# Reshaping a minibinder's interface with a bacterial DUF3467 protein

The starting design is a 63-residue minibinder whose three helices are modelled against a bacterial DUF3467 domain-containing protein.

Target sequence: MNGNMTNQPDSESKQQPLQINIQLDPDTAQGIYSNIAVINHSPSEFILDFTRLFPGMQSAKVHARIVMTPQHAKMLAKALEQNIAKYESDNGAIKVDEASHSEQMGFHIARNLQQK

Starting design: DERDYRGLSQEEFEDIGDDLHQEYERAKRRGDPAAKELREDQLRLIRENGKEEPAEIFERETQ

This is the structural model for those sequences.
């Protein structure tokens, strides 16, 4: 490959390297499978409750609860959308059925579910 | 097919199904050959508790 040097002044781009070491414990690395997310919010926080439904169930346990600020939730939504677009560019369109609360589980937000 | 899931309460069915679901997904992600047996257990649990239609849908989606 020729042209190793592009004398680009990119030191001030938004492309800052991650300066924090990210560590993943073995327990966390196993992951939590989830096919349903319930999202609630208040003025100060968003709460993401990740559950999984198995065919024939009438209820689901919350296996992970993530709390974040409204700003970070908005940033997460954008980042996820961008990652999905990249996935679809490489793998084709993701087929998502019409939202149906009773037939197929997916990351479907039931905004009427409230935590006590 | 030694395992018998008949006669479970709804709560028992849900507890077992939730556990099998998580274990299947972890095994599948690791490439563990146990994933196949876990999937068969899931299907048996569903069918033996009278959930035949959901079992057929579930099986198609995982193939």
């Amino acid at each position: 490959m020729n042209g190793n040097m592009t004398n680009q002044p990119d030191s001030e781009s938004k492309q800052q390297p991650l300066q924090i070491n990210i560590q993943l414990d073995p327990d966390t690395a196993q992951g939590i499978y989830s096919n349903i997310a319930v999202i609630n919010h208040s003025p100060s926080e968003f709460i993401l409750d990740f559950t999984r439904l198995f065919p024939g169930m009438q209820s689901a346990k919350v296996h992970a609860r993530i709390v974040m600020t409204p700003q970070h939730a908005k940033m997460l939504a954008k980042a996820l959308e961008q990652n999905i677009a990249k996935y679809e560019s490489d793998n084709g369109a993701i087929k998502v059925d019409e939202a149906s609360h009773s037939e197929q589980m997916g990351f479907h937000i039931a905004r009427n579910l409230q935590q006590k | 097919d030694e395992r018998d899931y008949r006669g479970l309460s709804q709560e028992e069915f849900e507890d077992i199904g939730d556990d099998l679901h998580q274990e299947y997904e972890r095994a599948k992600r690791r490439g563990d050959p146990a994933a196949k047996e876990l999937r068969e257990d899931q299907l048996r649990l569903i069918r033996e508790n009278g959930k035949e239609e959901p079992a057929e849908i579930f099986e198609r989606e995982t193939q």

Helix 1 of the binder supplies most of the contacts. It runs from the target's Phe54–Ser59 loop, past target Arg52, to the stretch from Ala29 to Tyr33, making hydrogen bonds and salt bridges along the way. Side chains from all three helices gather around target Phe54, and helices 2 and 3 also reach the neighbouring Pro55.

All structures and outcomes here are computed, with changes in binding judged by how a predicted interface scores and never by experiment. Each variant is made from the working design, the best one so far, and compared with it.

## Along helix 1

The first variant, Arg26Ala, is far inferior by the score. Binder Arg26 lies against target Gln30 and hydrogen-bonds to both that residue and the backbone of Gly31. Alanine has neither the reach nor the side-chain donors to do this, which may be why the binder can no longer be placed with confidence.

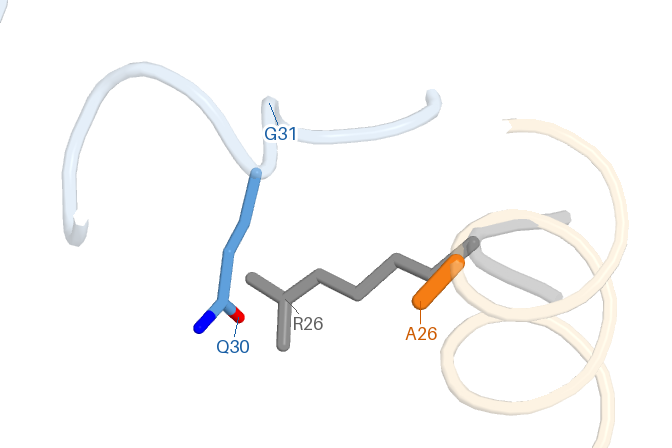
Arg26Ala beside target Gln30 and Gly31, with the old side chain in gray, the new one in orange and target residues in blue. Throughout, dashed lines are the polar contacts of just the one model drawn; the text follows the consensus of the predictions, so the two can differ.

Combining Glu14Phe with Asp18Asn also gives a far inferior score. Binder Glu14 touches target Met57 and hydrogen-bonds to Ser59 and the Gln58 backbone, while binder Asp18 forms a salt bridge with target Arg52 and a hydrogen bond with His63. The variant removes both negative charges and has no reliable pose, so the cost cannot be divided between the substitutions.

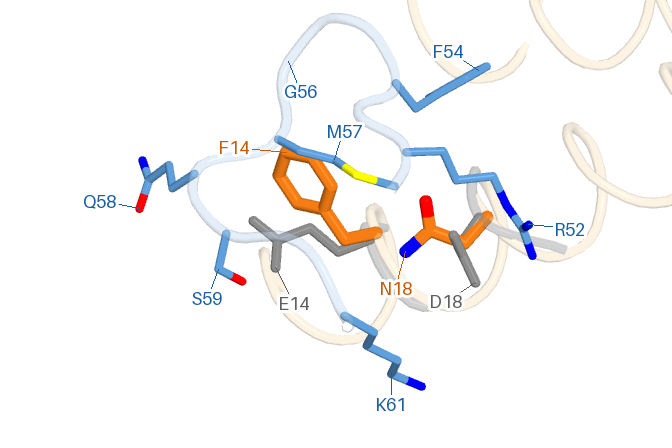
Glu14Phe and Asp18Asn near target Arg52, Met57, Gln58 and Ser59.

Glu14Asp is superior by the score and enters the working design. Aspartate keeps the charge on a side chain one carbon shorter. It still touches target Met57 and bonds to the Gln58 backbone, but now engages Ser59 through its backbone too. Binder Asp18 also gains packing against target Arg52. The shorter acid probably fits the loop's backbone NH groups better, as these are natural partners for a carboxylate.

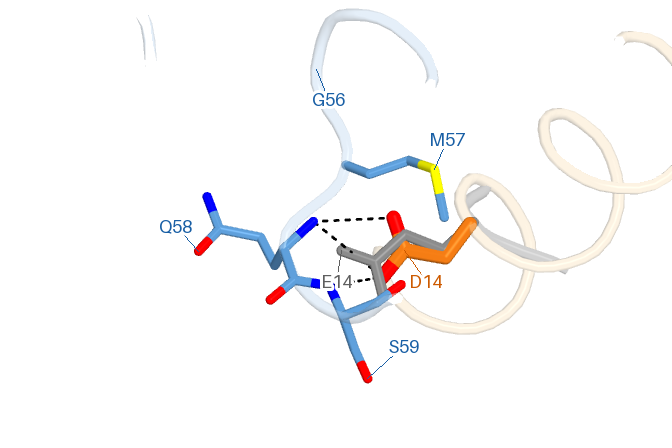
Glu14Asp against the target loop from Gly56 to Ser59.

With Gln10Leu and Arg26Thr together, the score is far inferior. Binder Gln10 hydrogen-bonds to the backbone of target Gly56 and rests on Gln58. Leucine's side chain cannot make that bond, and threonine is probably too short to replace arginine at target Gln30 and Gly31. No dependable complex emerges, and either substitution could be responsible.

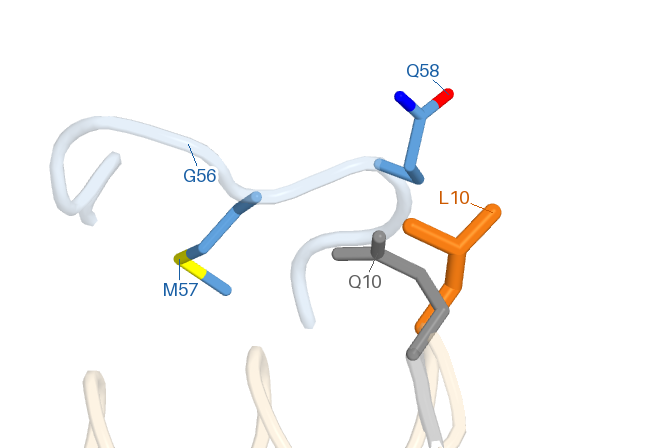
Gln10Leu beside target Gly56, Met57 and Gln58.

A variant carrying Gly17Leu and Asp18Tyr is likewise far inferior. Binder Gly17 only grazes target Phe54, while its neighbour Asp18 engages target Arg52 and His63. Adding bulk at both positions may crowd the helix away as well as removing the salt bridge, though the placement is too uncertain to show this.

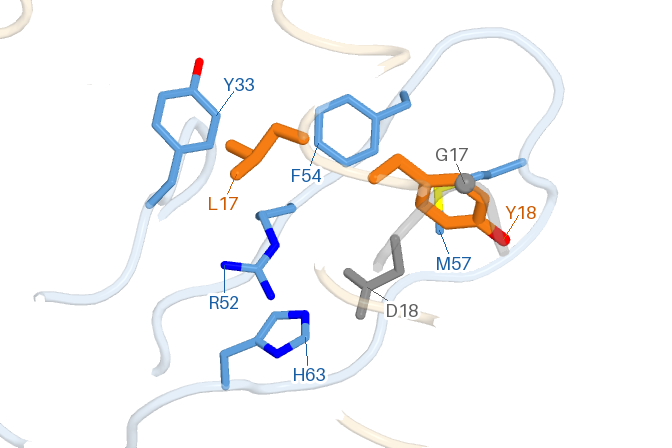
Gly17Leu and Asp18Tyr among target Tyr33, Arg52, Phe54, Met57 and His63.

## Around the target's Phe54–Ser59 loop

In helix 2, Leu45Ile is far inferior by the score. Binder Leu45 sits against target Phe54, and with isoleucine the prediction finds no convincing arrangement. The two residues are equal in size, but isoleucine branches closer to the backbone and suits helices less well. Shape may therefore matter here, although the contacts alone do not explain so large a loss.

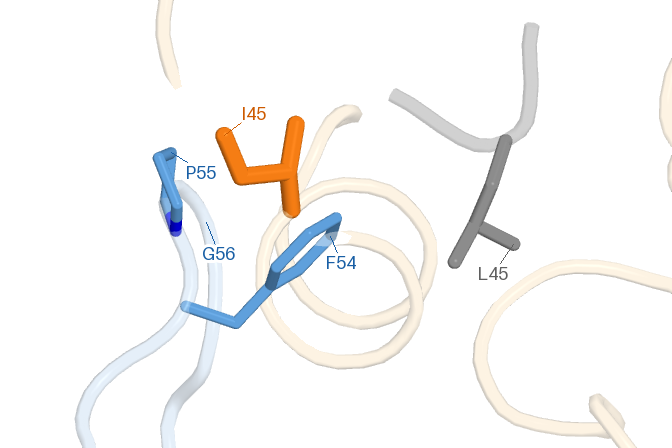
Leu45Ile near target Phe54, Pro55 and Gly56.

Asp14Tyr yields a far inferior score. A large aromatic ring replaces the small acid that bonds to the backbone of target Gln58 and Ser59, and the binder's position becomes uncertain. Tyrosine's hydroxyl can form hydrogen bonds, but it probably lies too far from the helix to make these ones.

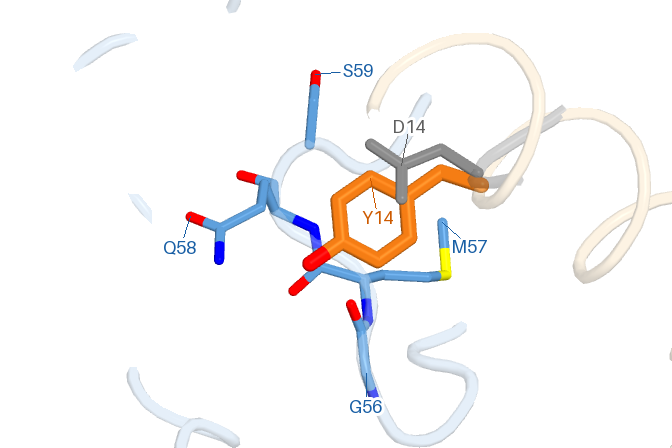
Asp14Tyr alongside target Gly56, Met57, Gln58 and Ser59.

Pro54Ala, in helix 3, proves superior and joins Asp14 in the working design. The binder's proline scarcely reaches target Pro55, whereas alanine packs against it. Binder Ile57 also comes into contact with Pro55, while binder Ile46 loses touch with it. Alanine favors helices and frees the backbone from proline's ring, so it may let helix 3 settle more closely on the loop.

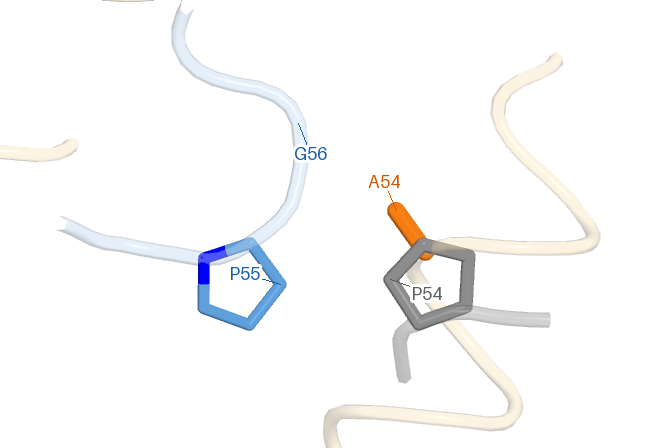
Binder Pro54Ala next to target Pro55 and Gly56.

## From target Tyr33 across Arg52 to the loop

The pair Phe13His and Glu25Leu is far inferior by the score. In the working design, binder Phe13 lies against target Phe54, Gly56 and Met57, and binder Glu25 against target Tyr33. A smaller, more polar ring plausibly suits the first of these patches poorly. The variant has no trustworthy pose, however, and the leucine may contribute.

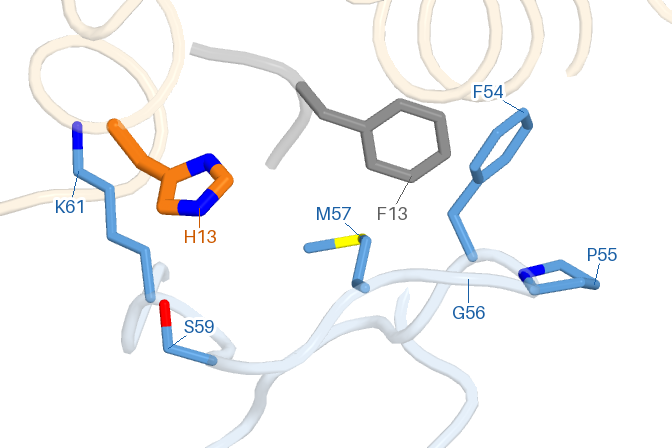
Phe13His facing target Phe54, Pro55, Gly56 and Met57.

On its own, Asp18Asn is far inferior. Asparagine preserves the backbone hydrogen bond to target Arg52, packs against that residue, and hydrogen-bonds to both Arg52 and His63. What disappears is the salt bridge. Because the two side chains are almost the same shape, the result suggests that charge is valuable here in this working design.

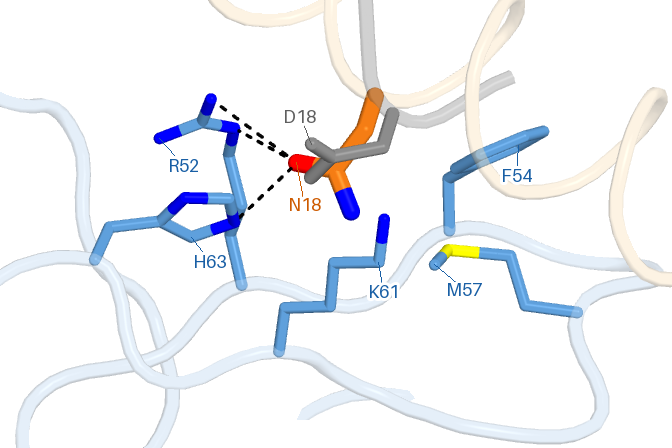
Asp18Asn with target Arg52, Lys61 and His63.

Glu25Val with Ile46Met leaves the score essentially level, and neither is kept. Valine maintains the contact with target Tyr33, and methionine reaches target Pro55 in addition to Phe54. Meanwhile, binder Phe13 loses target Met57, binder His21 loses target Arg52, and binder Arg29 gives up its bond to the backbone of target Ala29. The gain and the losses may roughly cancel.

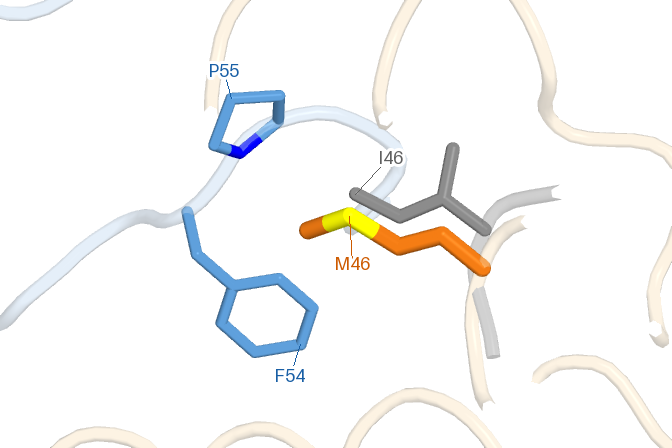
Ile46Met beside target Phe54 and Pro55.

The Asp14Trp variant is far inferior by the score. Aspartate's contacts with target Met57, Gln58 and Ser59 vanish, and the binder adopts a different pose, with tryptophan against target Leu53, Phe54 and Pro55. As with tyrosine, the ring probably cannot fit where the small acid sits. New hydrophobic contacts need not be a gain when they come with a rearranged interface.

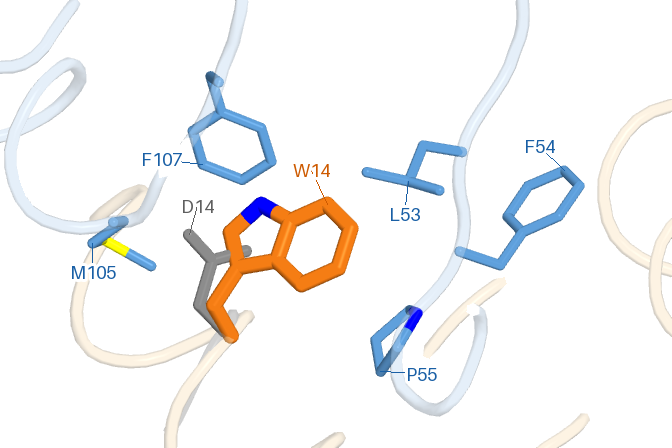
Asp14Trp with target Leu53, Phe54, Pro55, Met105 and Phe107.

Together, Gln10Asp and Asp18Glu are inferior to the working design. Binder Asp10 still touches target Gln58 but loses the bond to the Gly56 backbone, which binder Lys51 now engages. Binder Asp14 also gains packing on target Gln58. At position 18, glutamate keeps the backbone hydrogen bond to target Arg52 and the bond to His63, but trades the salt bridge for contacts with Met57 and the Lys61 backbone.

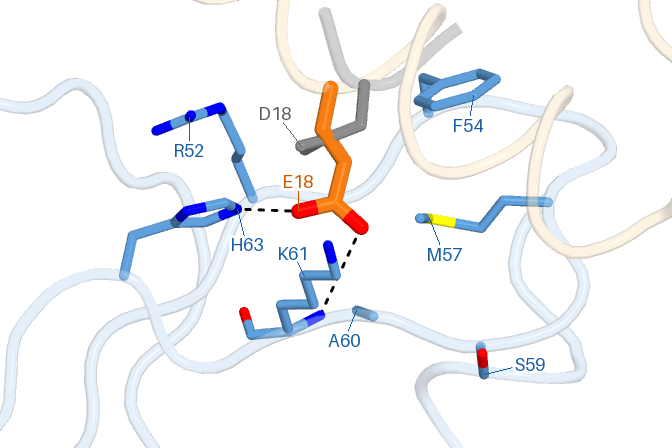
Asp18Glu among target Arg52, Met57, Lys61 and His63.

Asp18Glu alone is far inferior by the score. Glutamate makes the same trade, and binder His21 also loses contact with target Arg52. The extra carbon seems to carry the carboxylate away from the arginine, so keeping the charge is not enough. Comparison with the previous variant suggests that Gln10Asp softens the loss, though its effect without Glu18 is unknown.

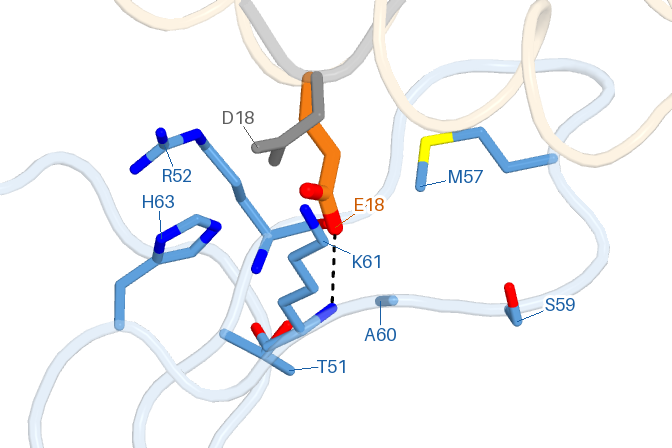
Asp18Glu with target Thr51, Arg52, Met57, Lys61 and His63.

## The side chains surrounding target Phe54 and Pro55

Leu45Tyr gives a far inferior score. It replaces the leucine beside target Phe54 with a larger, rigid ring tipped by a hydroxyl, and the binder has no well-defined placement. Taken with the isoleucine result, this suggests a space that fits leucine closely, perhaps within the binder's own helical bundle.

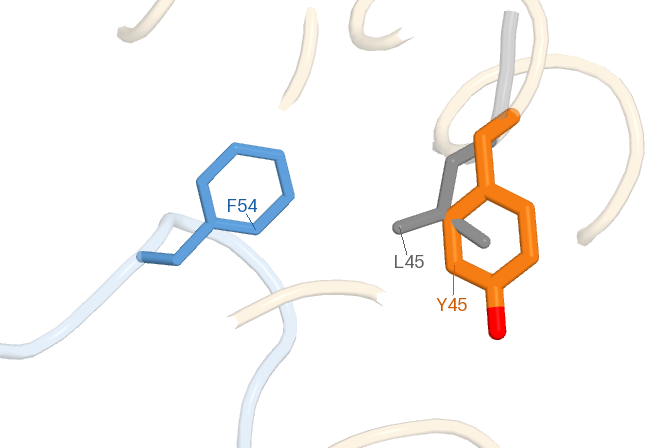
Leu45Tyr next to target Phe54.

By the score, Phe13Val is far inferior as well. Valine is hydrophobic but probably too short to cover target Phe54, Gly56 and Met57 as phenylalanine does, and the predicted complex is unreliable. Both replacements tried at binder position 13 are consistent with a need for a broad, nonpolar side chain.

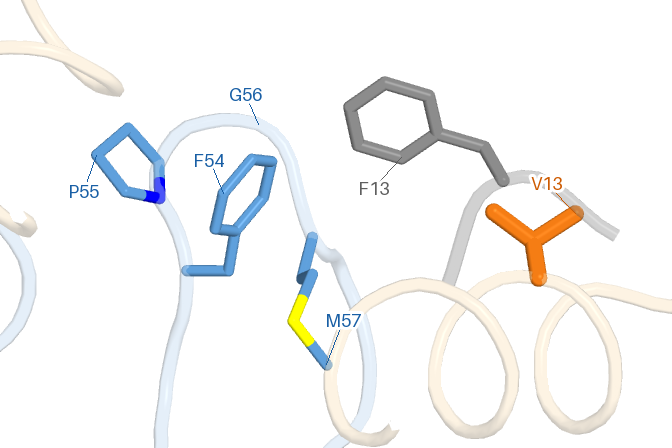
Phe13Val facing the target loop from Phe54 to Met57.

Ile57Val makes no appreciable difference to the score, so isoleucine stays. Binder Ile57 touches target Pro55 and His101, and valine retains only Pro55. The contact with His101 therefore appears to add little.

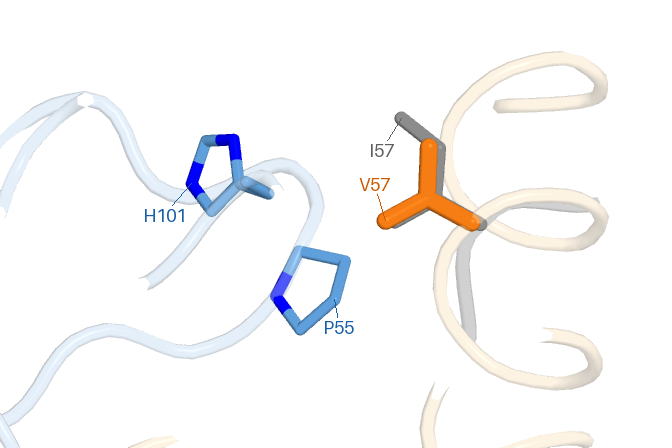
Ile57Val with target Pro55 and His101.

The combination of Gln42Met and Glu61Met is superior by the score, and both pass into the working design. Binder Met42 lies against target Phe54, as the glutamine does before the change. Binder Glu61 only brushes target His101, whereas Met61 packs against target Pro55 and Met105. In exchange, binder Leu45 and Phe58 lose contact with target Phe54, and binder Asp14 loses a hydrogen bond to target Ser59 while keeping the one to its backbone. Flexible, nonpolar side chains plausibly match this hydrophobic surface better, but neither methionine can be credited alone.

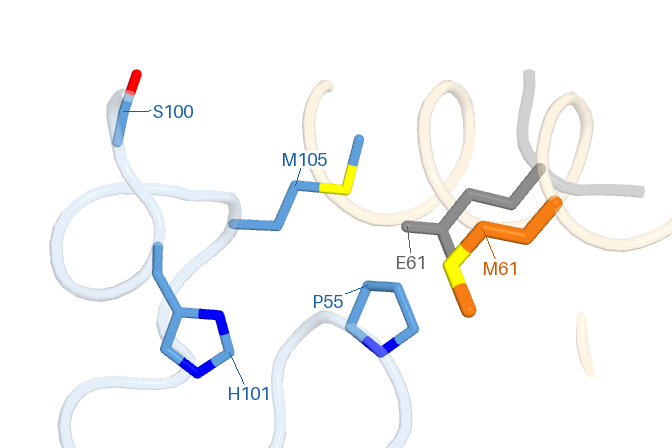
Glu61Met near target Pro55, Ser100, His101 and Met105.

Asp18Ser paired with His21Phe scores on a par with the working design and is not adopted. Serine loses the salt bridge but hydrogen-bonds to target Arg52 and His63. Phenylalanine keeps histidine's contacts with target Tyr33 and Phe54, though not Arg52, and binder Arg26 loses its hydrogen bond to target Gln30. The salt bridge is thus dispensable in at least one setting. Serine may fit better than asparagine, or the phenylalanine or the new methionines may compensate.

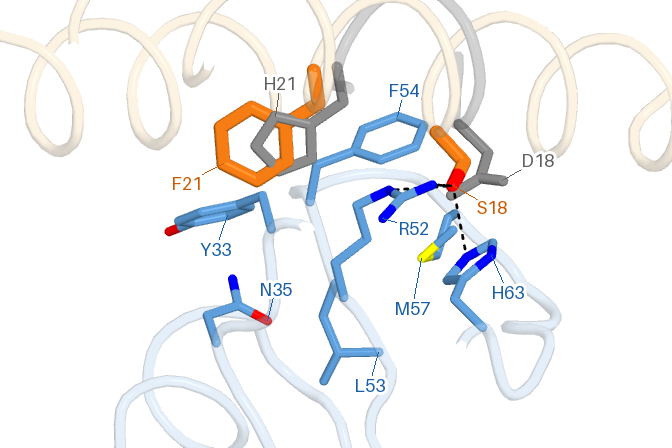
Asp18Ser and His21Phe among target Tyr33, Arg52, Phe54 and His63.

## The interface as a whole

The best design overall carries Glu14Asp, Gln42Met, Pro54Ala and Glu61Met. It is far superior to the starting design by the score, and its interface is predicted with confidence.

Final design: DERDYRGLSQEEFDDIGDDLHQEYERAKRRGDPAAKELREDMLRLIRENGKEEAAEIFERMTQ

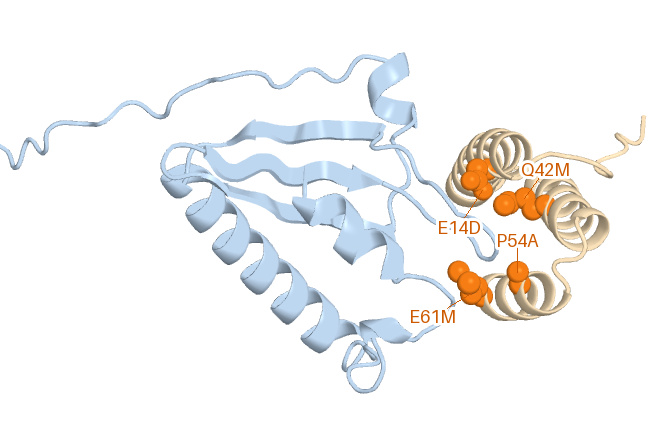
The whole final complex, with the target in pale blue, the binder in pale orange and the side chains that differ from the start as orange spheres.

Along helix 1, the predictions favor polar side chains of well-matched length. Binder position 14 does best with aspartate facing the backbone of target Gln58 and Ser59, and poorly with aromatic rings. Binder position 18 favors aspartate at target Arg52 and His63. Asparagine and glutamate are poor stand-ins there, although serine is tolerated alongside Phe21. Binder Arg26 is worth keeping for its reach to target Gln30 and Gly31.

Around target Phe54, Pro55 and Met105, the predictions favor closely fitted nonpolar groups on the binder: phenylalanine at 13, alanine at 54, and methionines at 42 and 61 as a pair. Binder positions 25, 46 and 57 accept some nonpolar replacements without benefit. Shrinking Phe13 is best avoided, as is exchanging Leu45 for isoleucine or tyrosine, even though that leucine no longer packs against the target in the final model. Across this interface, predicted binding appears to depend on a side chain's length and shape as well as its chemical class.